Engineer: The target is an ArnR1-like winged helix-turn-helix domain-containing protein from Spirosoma: MIITFAQYCILTATYNGATASEVQCKTTLNPLMINFYLNELLKSGFVMIVEQKNTEPLRYEVSELGLIYIEDYERANPELVIRRATYEAGKQ

The starting antibody Fv, numbered sequentially along each chain, is: VH: EVQLVESGGDLVKPGGSLKLSCAASGFTFSDSSMSWVRQTPDKRLEWVATITSIRSRTYYPDTVKGRFTISRDNAKNTLYLQMSSLKSEDTAMYYCTRKVIETDHVYREMDYWGQGTSVTVSS VL: NIMMTQSPSSLAVSAGEKVTMNCKSSQSLVQGYNGNNQLAWYQQKPGQSPKLLIYWASTRESGVPDRFTGSGSGTDFTLTISSVQTEDLAVYYCHQSYNERHLTFGGGTKLEIK

Backbone model:
């Protein structure tokens, strides 16, 4: 399955966890379509819902499958290099 | 031929520290997600830690979170488990495992396991 | 976290007999996007490391004999050995990979050959 640019934007926006509102702020996507995109990504297994308290908005995080598709998308589109902070795994 | 060889298991006292290593060969190590799974003396299997191939995300159960650190050195084809604040409950055979994830569908199964390295935590 | 319960804890049969063992999860293991159950069976022979037998509840890993059959869906799963061989002496574990952030195993079923 090949992901779209809209899917790529949302997956990268949820890298460290994000609410739908945060995804809206982090992307240039049509804000009326954000919940539709998130629901489709949930169904595809590309994002997961992080455990949520009753009083907080749903928080989404990219899955391991989603990470693979981000890497494949970036490999196919080398001009679209999104700088990632070196993940702090080197501290541990 | 795929090989995973664990080392570094020892007898340690409660509160001690130990670092396990897993030398990998026969596959592209940097493309694989890796895990540690332990087998306690009663033969129960317990997942201990995972590190993903992409962006080295780490996951731990609450039983070891804050005490154990999984890491990898892709240049050396080596997986590590740093253990600290060891308890008698950490006594087990520790296995290194790899997971295969394919882009057309995902099955996250531990298809290769090492022979294990033994850790004993005893006064 | 997903609890995995296996039964029976042990059993003994004669070679050639049919064996059935069960695994139950505390929640559905069906992956929504492809309909597959994220359930695997592992075999551990004495003195050896665990070996993958079955994934997606019913798909045999390469090299696994046809006498091993996985079945079930959702929360209830079964491993069947249609005609037990002496080399099948092992402990069998079910395993869920549905929750990639917290993997769990069943307690195991020990199979002995009389």
């Amino acid at each position: 399955m090949i992901i779209t640019f809209a899917q790529y934007c949302i997956l990268t926006a949820t890298y460290n966890g994000a609410t739908a509102s945060e995804v809206q702020c982090k992307t240039t996507l049509n804000p009326l379509m954000i919940n539709f995109y998130l629901n489709e990504l949930l169904k595809s297994g590309f994002v997961m819902i992080v455990e949520q308290k009753n009083t907080e908005p749903l928080r989404y995080e990219v899955s391991e499958l989603g990470l693979i598709y981000i890497e494949d998308y970036e490999r196919a589109n080398p001009e679209l290099v999104i700088r990632r902070a070196t993940y702090e795994a080197g501290k541990q | 031929e795929v090989q995973l060889v664990e080392s570094g298991g020892d007898l340690v006292k409660p509160g001690g520290s130990l670092k396990l290593s897993c030398a990998a060969s026969g596959f592209t190590f940097s493309d694989s997600s890796m895990s540690w799974v332990r087998q306690t003396p009663d033969k129960r299997l317990e997942w201990v830690a995972t590190i993903t191939s992409i962006r080295s995300r780490t996951y731990y159960p609450d039983t070891v979170k804050g005490r154990f650190t999984i890491s990898r050195d892709n240049a050396k084809n080596t997986l590590y488990l740093q253990m600290s604040s060891l308890k008698s409950e950490d006594t087990a055979m520790y296995y290194c495992t790899r997971k295969v994830i394919e882009t057309d569908h995902v099955y996250r199964e531990m298809d290769y396991w090492g022979q294990g390295t033994s850790v004993t935590v005893s006064s | 976290n997903i609890m995995m319960t296996q039964s029976p804890s042990s059993l003994a049969v004669s070679a050639g007999e049919k064996v059935t063992m069960n695994c139950k999860s505390s929640q559905s293991l069906v992956q929504g996007y492809n309909g597959n159950n994220q359930l695997a069976w592992y075999q551990q022979k004495p003195g050896q490391s665990p070996k993958l037998l079955i994934y997606w509840a019913s798909t045999r890993e390469s090299g696994v004999p046809d006498r091993f059959t996985g079945s079930g869906s959702g929360t209830d799963f079964t491993l069947t050995i249609s005609s037990v061989q002496t080399e099948d002496l092992a402990v069998y574990y079910c395993h869920q990979s549905y929750n990639e952030r917290h993997l769990t195993f069943g307690g195991g079923t020990k199979l002995e050959i009389k």

Analyst: All structures and binding effects here are model predictions, not experimental findings.

Engineer: Does heavy K99R+E109P with light R101A weaken or strengthen binding?

Analyst: It is predicted to strengthen it, so this becomes the parent. In CDR-H3, heavy R99 keeps the lysine's salt bridge to target E64, while heavy 109 makes no lasting contact either way. Light A101 in CDR-L3 gives up a salt bridge to target E61 but still rests against target M48. The antibody shifts, and heavy S53 and I54 gain hydrogen bonds to target E64. That may help, though no single mutation can be credited.

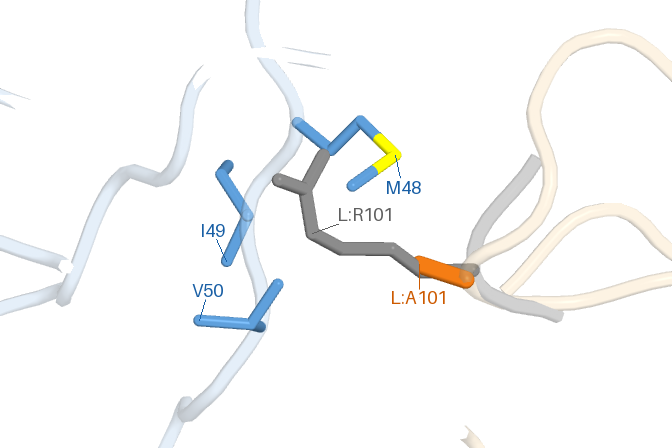
Light R101A near target M48, I49 and V50, with the old binder overlaid on the new pose, the old side chain gray, the new one orange and target residues blue. Here and below, any dashes link polar atoms that lie close in one sampled model; a bond that most other predictions lack is treated as absent in the text.

Engineer: Would heavy T52N+R57V with light Q31E disrupt binding?

Analyst: Yes, predicted binding is badly disrupted. In the parent's CDR-H2, heavy T52 lies against target E64, and heavy R57 pairs with target E61 and hydrogen-bonds to the target V62 backbone. Light Q31 in CDR-L1 only grazes the target. Valine cannot replace those polar bonds, but the variant has no reliable placement, so the cause is uncertain.

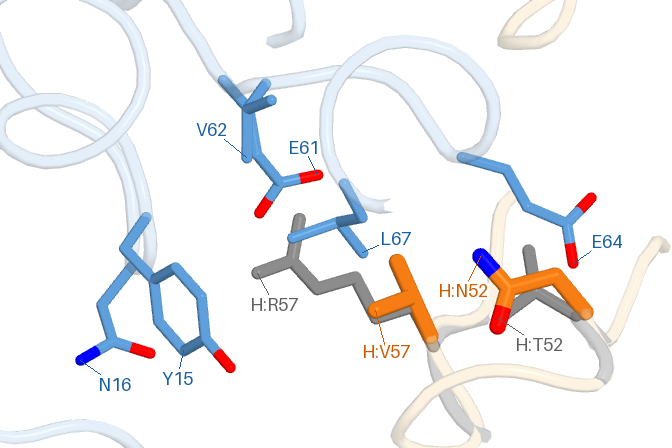
Heavy R57V+T52N overlaid on the parent's pose, near target Y15, E61, V62 and E64.

Engineer: Is light N34Y an improvement over the parent?

Analyst: Yes, a predicted improvement, and it is carried forward. Neither residue holds a contact from this CDR-L1 position, so the effect is probably indirect. Light Q31 and N99 gain hydrogen bonds to the backbone of target L42 and I49 respectively, while heavy H105 loses its bond to target D72.

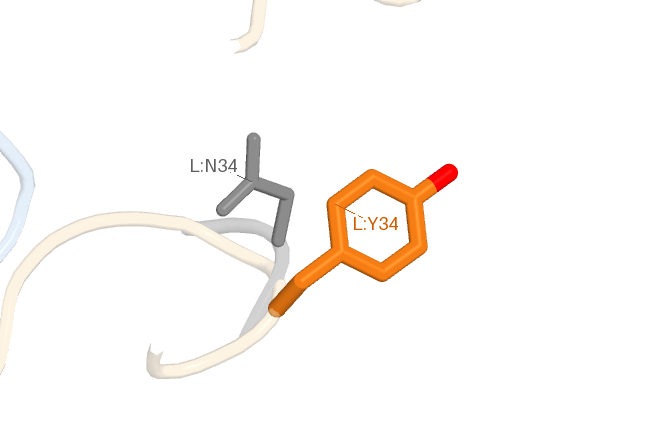
Light N34Y, with no target residue close enough to be drawn.

Engineer: Verdict on heavy Y59F+H105M?

Analyst: Detrimental, by prediction. Heavy F59 in CDR-H2 still leans on target M48 and E61, but lacks the hydroxyl that bonded to that glutamate. Heavy M105 in CDR-H3 keeps target L65 and Y69 and adds target I68. Heavy R57 also loses a bond to the target Y15 backbone. The lost hydrogen bonds may outweigh the extra hydrophobic contact.

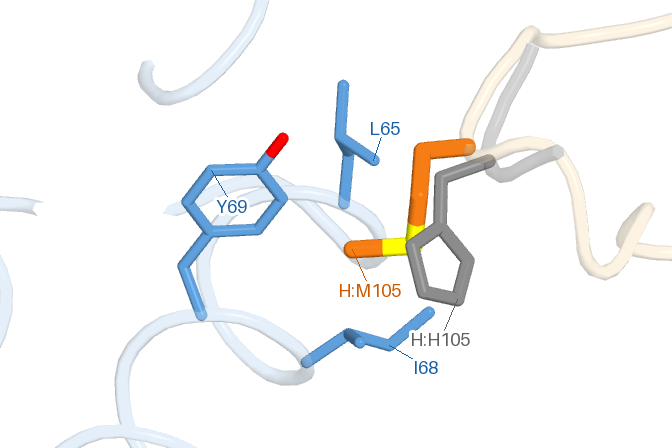
Heavy H105M beside target L65, I68 and Y69.

Engineer: Does heavy T52Y+R57I+Y107K strengthen binding or weaken it?

Analyst: It weakens predicted binding. Heavy Y52 reaches target L67 and bonds to the target E64 backbone, but the antibody moves and heavy I54 lets go of that glutamate. Heavy I57 forfeits the arginine's salt bridge and backbone bonds, merely brushing target L67. Heavy K107 in CDR-H3 loses the tyrosine's hold on target L65. Any of these could contribute.

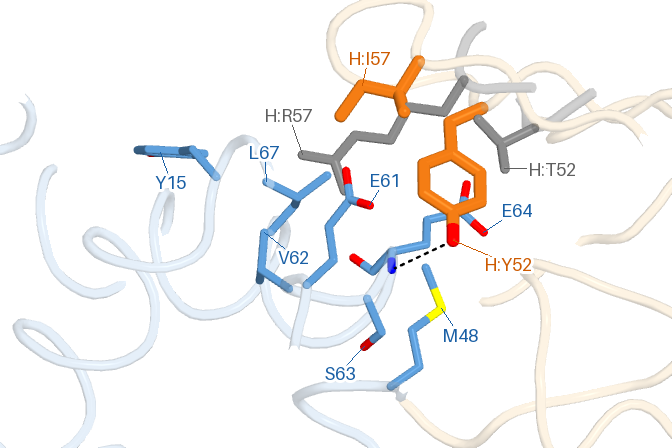
Heavy R57I+T52Y near target Y15, E61, E64 and L67.

Engineer: Would heavy S33V+S53G with light V30A disrupt binding?

Analyst: No, modelled binding looks about the same, and the parent stays. Both serines, in CDR-H1 and CDR-H2, lose their side-chain hydrogen bonds to target E64. However, heavy V33 sits against it and heavy G53 keeps the backbone bond, so those hydroxyls seem dispensable here. Light 30 only skims target K43 in either form.

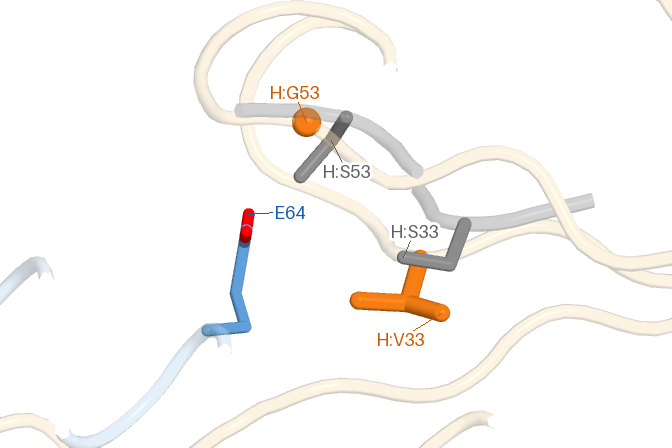
Heavy S53G+S33V around target E64.

Engineer: Does heavy I54L improve on the parent?

Analyst: No, it is predicted to be on par and is not kept. Leucine preserves the backbone bond to target E64 and covers target E64, L67 and I68 as isoleucine does. This helical patch appears to accept either hydrophobic shape.

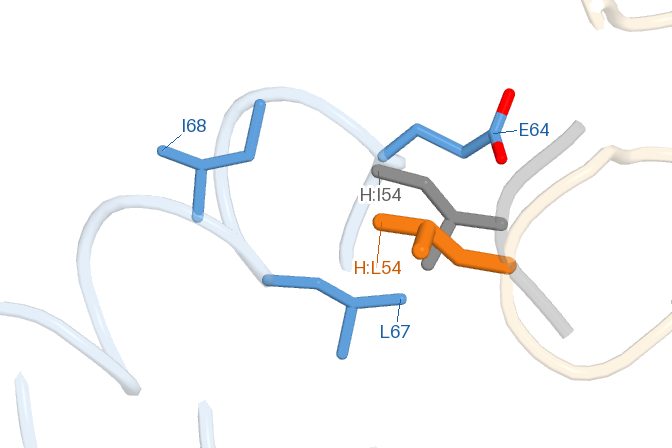
Heavy I54L against target E64, L67 and I68.

Engineer: Verdict on heavy R55M+R57F?

Analyst: Strongly detrimental in the prediction. Both new CDR-H2 side chains settle against target Y15 and L67, and heavy 55 no longer puts a positive charge near target R84. But the arginines' hydrogen bonds to target Y15 and V62 disappear, along with the salt bridge to target E61. Hydrophobic contact seems a poor substitute on this polar edge.

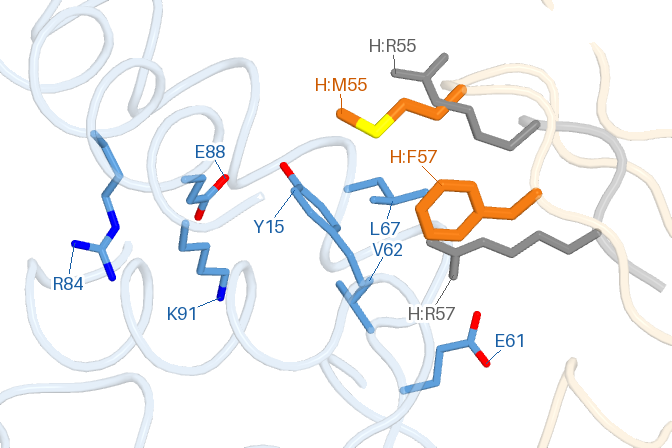
Heavy R57F+R55M near target Y15, E61, L67 and R84.

Engineer: Does heavy S33Y+R57E weaken or strengthen binding?

Analyst: It greatly weakens predicted binding, leaving no trustworthy pose. Heavy E57 would put a negative charge where arginine pairs with target E61, and heavy Y33 might crowd target E64 where serine bonds to it. Both explanations are inferred from the parent.

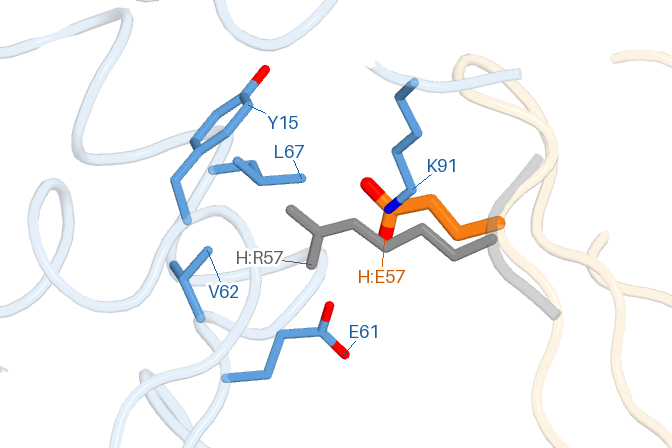
Heavy R57E overlaid on the parent's pose, near target Y15, E61 and V62.

Engineer: Would heavy S33H+R55E+Y107F disrupt binding?

Analyst: No, predicted binding looks undisturbed, and the parent is retained. Heavy H33 still hydrogen-bonds to target E64. Heavy E55 bonds to target Y15 as arginine does, without the like charge near target R84. Heavy F107 trades contact with target L65 for target E64, and heavy R57 loses its bond to the target V62 backbone. Gains and losses may cancel.

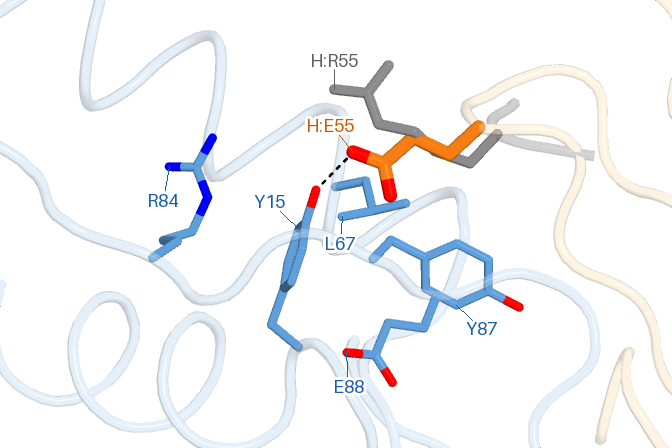
Heavy R55E near target Y15, R84 and Y87.

Engineer: Is light Y33F+Y98P an improvement?

Analyst: No, it is a predicted step backward. Light F33 in CDR-L1 keeps the contact with target M1, while light P98 in CDR-L3 loses only a faint touch on target L42 and K43. However, light Q31 and N99 both lose their bonds to the target backbone. Proline may distort the loop, though the mutations are not separated.

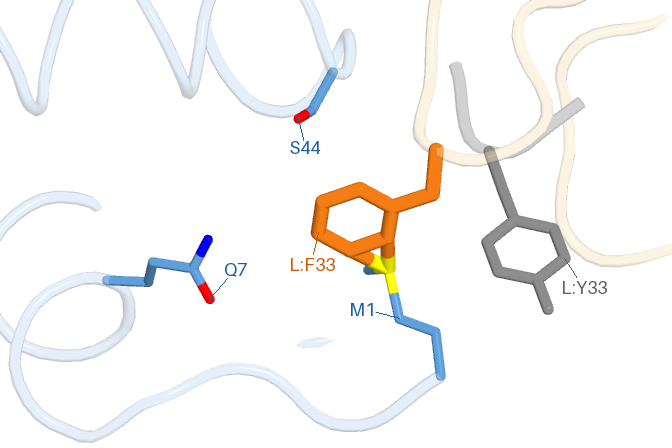
Light Y33F near target M1, Q7 and S44.

Engineer: Verdict on heavy H105R+Y107Q?

Analyst: Beneficial, as modelled, and this is the new parent. Heavy R105 keeps target L65 and Y69, adds target I68 and forms a salt bridge with target D72. Arginine plausibly suits this helix because its long stem covers hydrophobic residues while its tip reaches the acid. Heavy Q107 stays against target L65 without the tyrosine's backbone bond, and heavy R55 gains bonds to target N16 and the target Y15 backbone. The credit belongs to the pair.

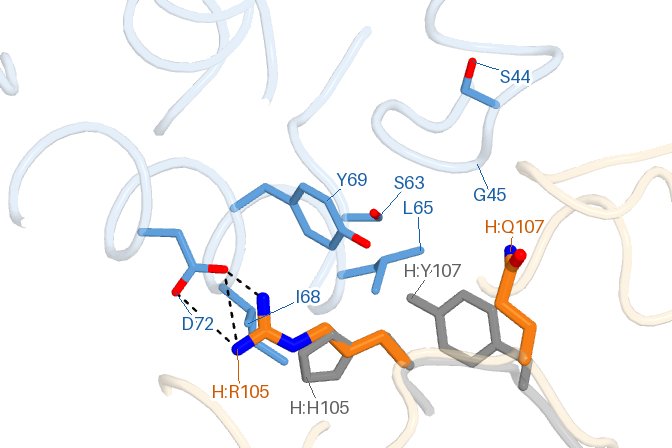
Heavy H105R+Y107Q near target L65, I68, Y69 and D72.

Engineer: Does heavy I54L+R57S with light Y33I strengthen or weaken binding?

Analyst: Neither; predicted binding is steady, so the parent stands. Heavy L54 keeps target E64 and L67 but loses target I68, and light I33 still meets target M1. Heavy S57 makes no lasting contact, yet heavy R55 takes over the salt bridge to target E61. That handover may be why losing the arginine is tolerated here.

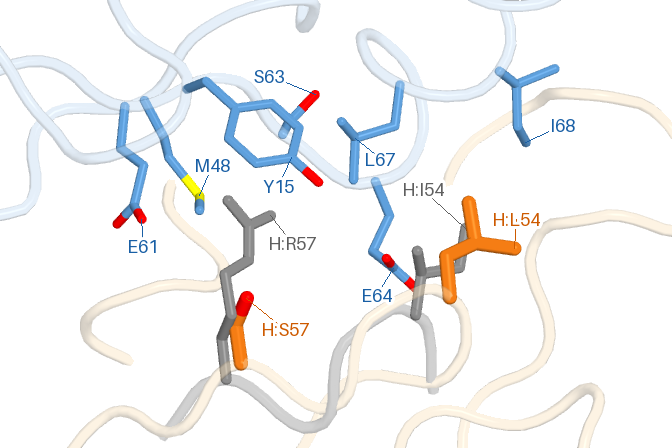
Heavy I54L+R57S near target E61, E64, L67 and I68.

Engineer: Would heavy I101V with light G32A+Y98K disrupt binding?

Analyst: Yes, severely, according to the prediction. Heavy V101 in CDR-H3 keeps target E64 and adds target I68. Light A32 in CDR-L1 loses the glycine's backbone-to-backbone bond with target K43, perhaps because alanine cannot adopt the same conformation. Light K98 loses the tyrosine's marginal contacts, and heavy I54 comes away from target E64.

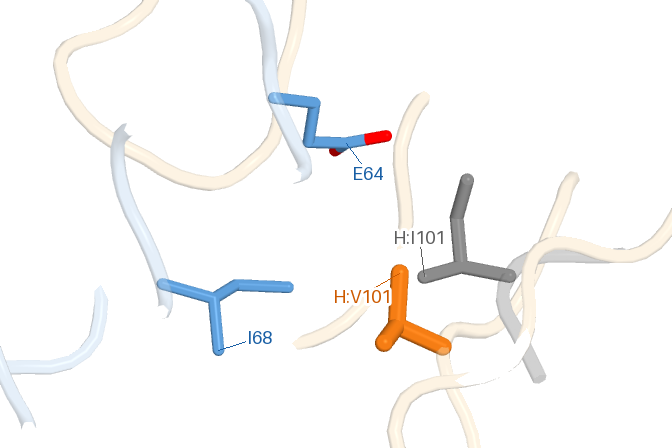
Heavy I101V beside target E64 and I68.

Engineer: Is heavy I54L+R57S+I101V an improvement over the parent?

Analyst: Yes, a predicted improvement, and it is kept. Heavy L54 retains target E64, L67 and I68. Heavy S57 hydrogen-bonds to target Y87, leaving target E61 to heavy R55. Heavy V101 has no persistent contact, so the contacts do not fully explain the gain. Its presence here suggests that the light mutations drove the previous variant's decline.

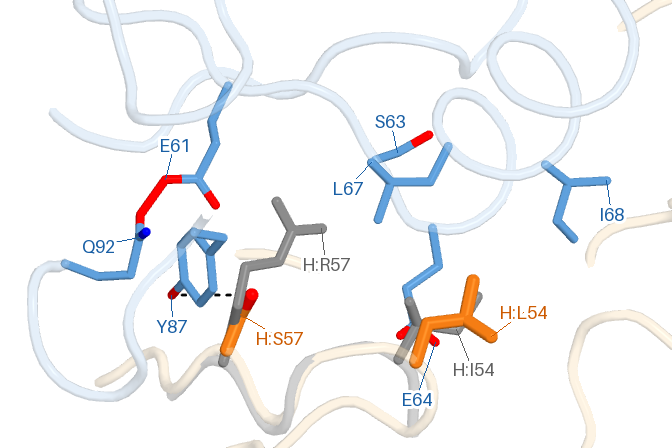
Heavy I54L+R57S near target E61, E64, L67, I68 and Y87.

Engineer: Which design is best overall?

Analyst: This last one, predicted to bind far better than the start, with a confidently modelled interface. It carries heavy I54L+R57S+K99R+I101V+H105R+Y107Q+E109P and light N34Y+R101A: VH: EVQLVESGGDLVKPGGSLKLSCAASGFTFSDSSMSWVRQTPDKRLEWVATITSLRSSTYYPDTVKGRFTISRDNAKNTLYLQMSSLKSEDTAMYYCTRRVVETDRVQRPMDYWGQGTSVTVSS VL: NIMMTQSPSSLAVSAGEKVTMNCKSSQSLVQGYYGNNQLAWYQQKPGQSPKLLIYWASTRESGVPDRFTGSGSGTDFTLTISSVQTEDLAVYYCHQSYNEAHLTFGGGTKLEIK

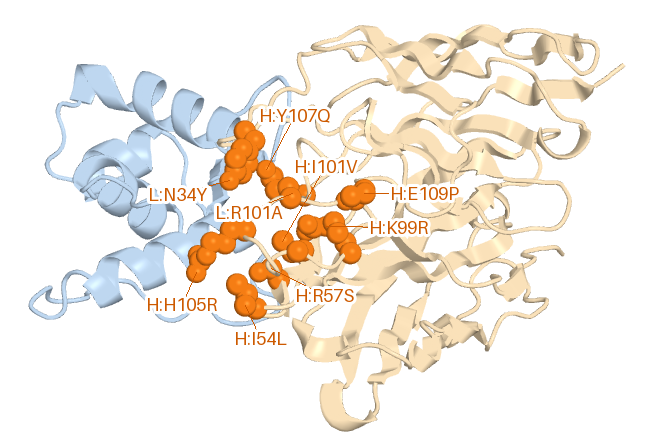
The whole final complex, target pale blue and binder pale orange, with side chains that differ from the start as orange spheres.

Engineer: What does this target want from a binder?

Analyst: The predictions favor hydrogen-bond donors around target E64, supplied by heavy S33, T52, S53 and the heavy 54 backbone, though some side chains there can vary. They favor leucine or isoleucine at heavy 54 over target L67 and I68, and a long, positive heavy R105 reaching target D72. Target E61 is best served by heavy Y59 and an arginine at heavy 55 or 57. On the light chain, they favor backbone bonds from Q31, G32 and N99, with A101 against target M48 and V50.

They disfavor variants with hydrophobic or acidic residues at heavy 57, or with heavy T52, heavy Y59, light G32 or light Y98 replaced. Each of those mutations comes with others, so these are cautions about combinations rather than isolated effects.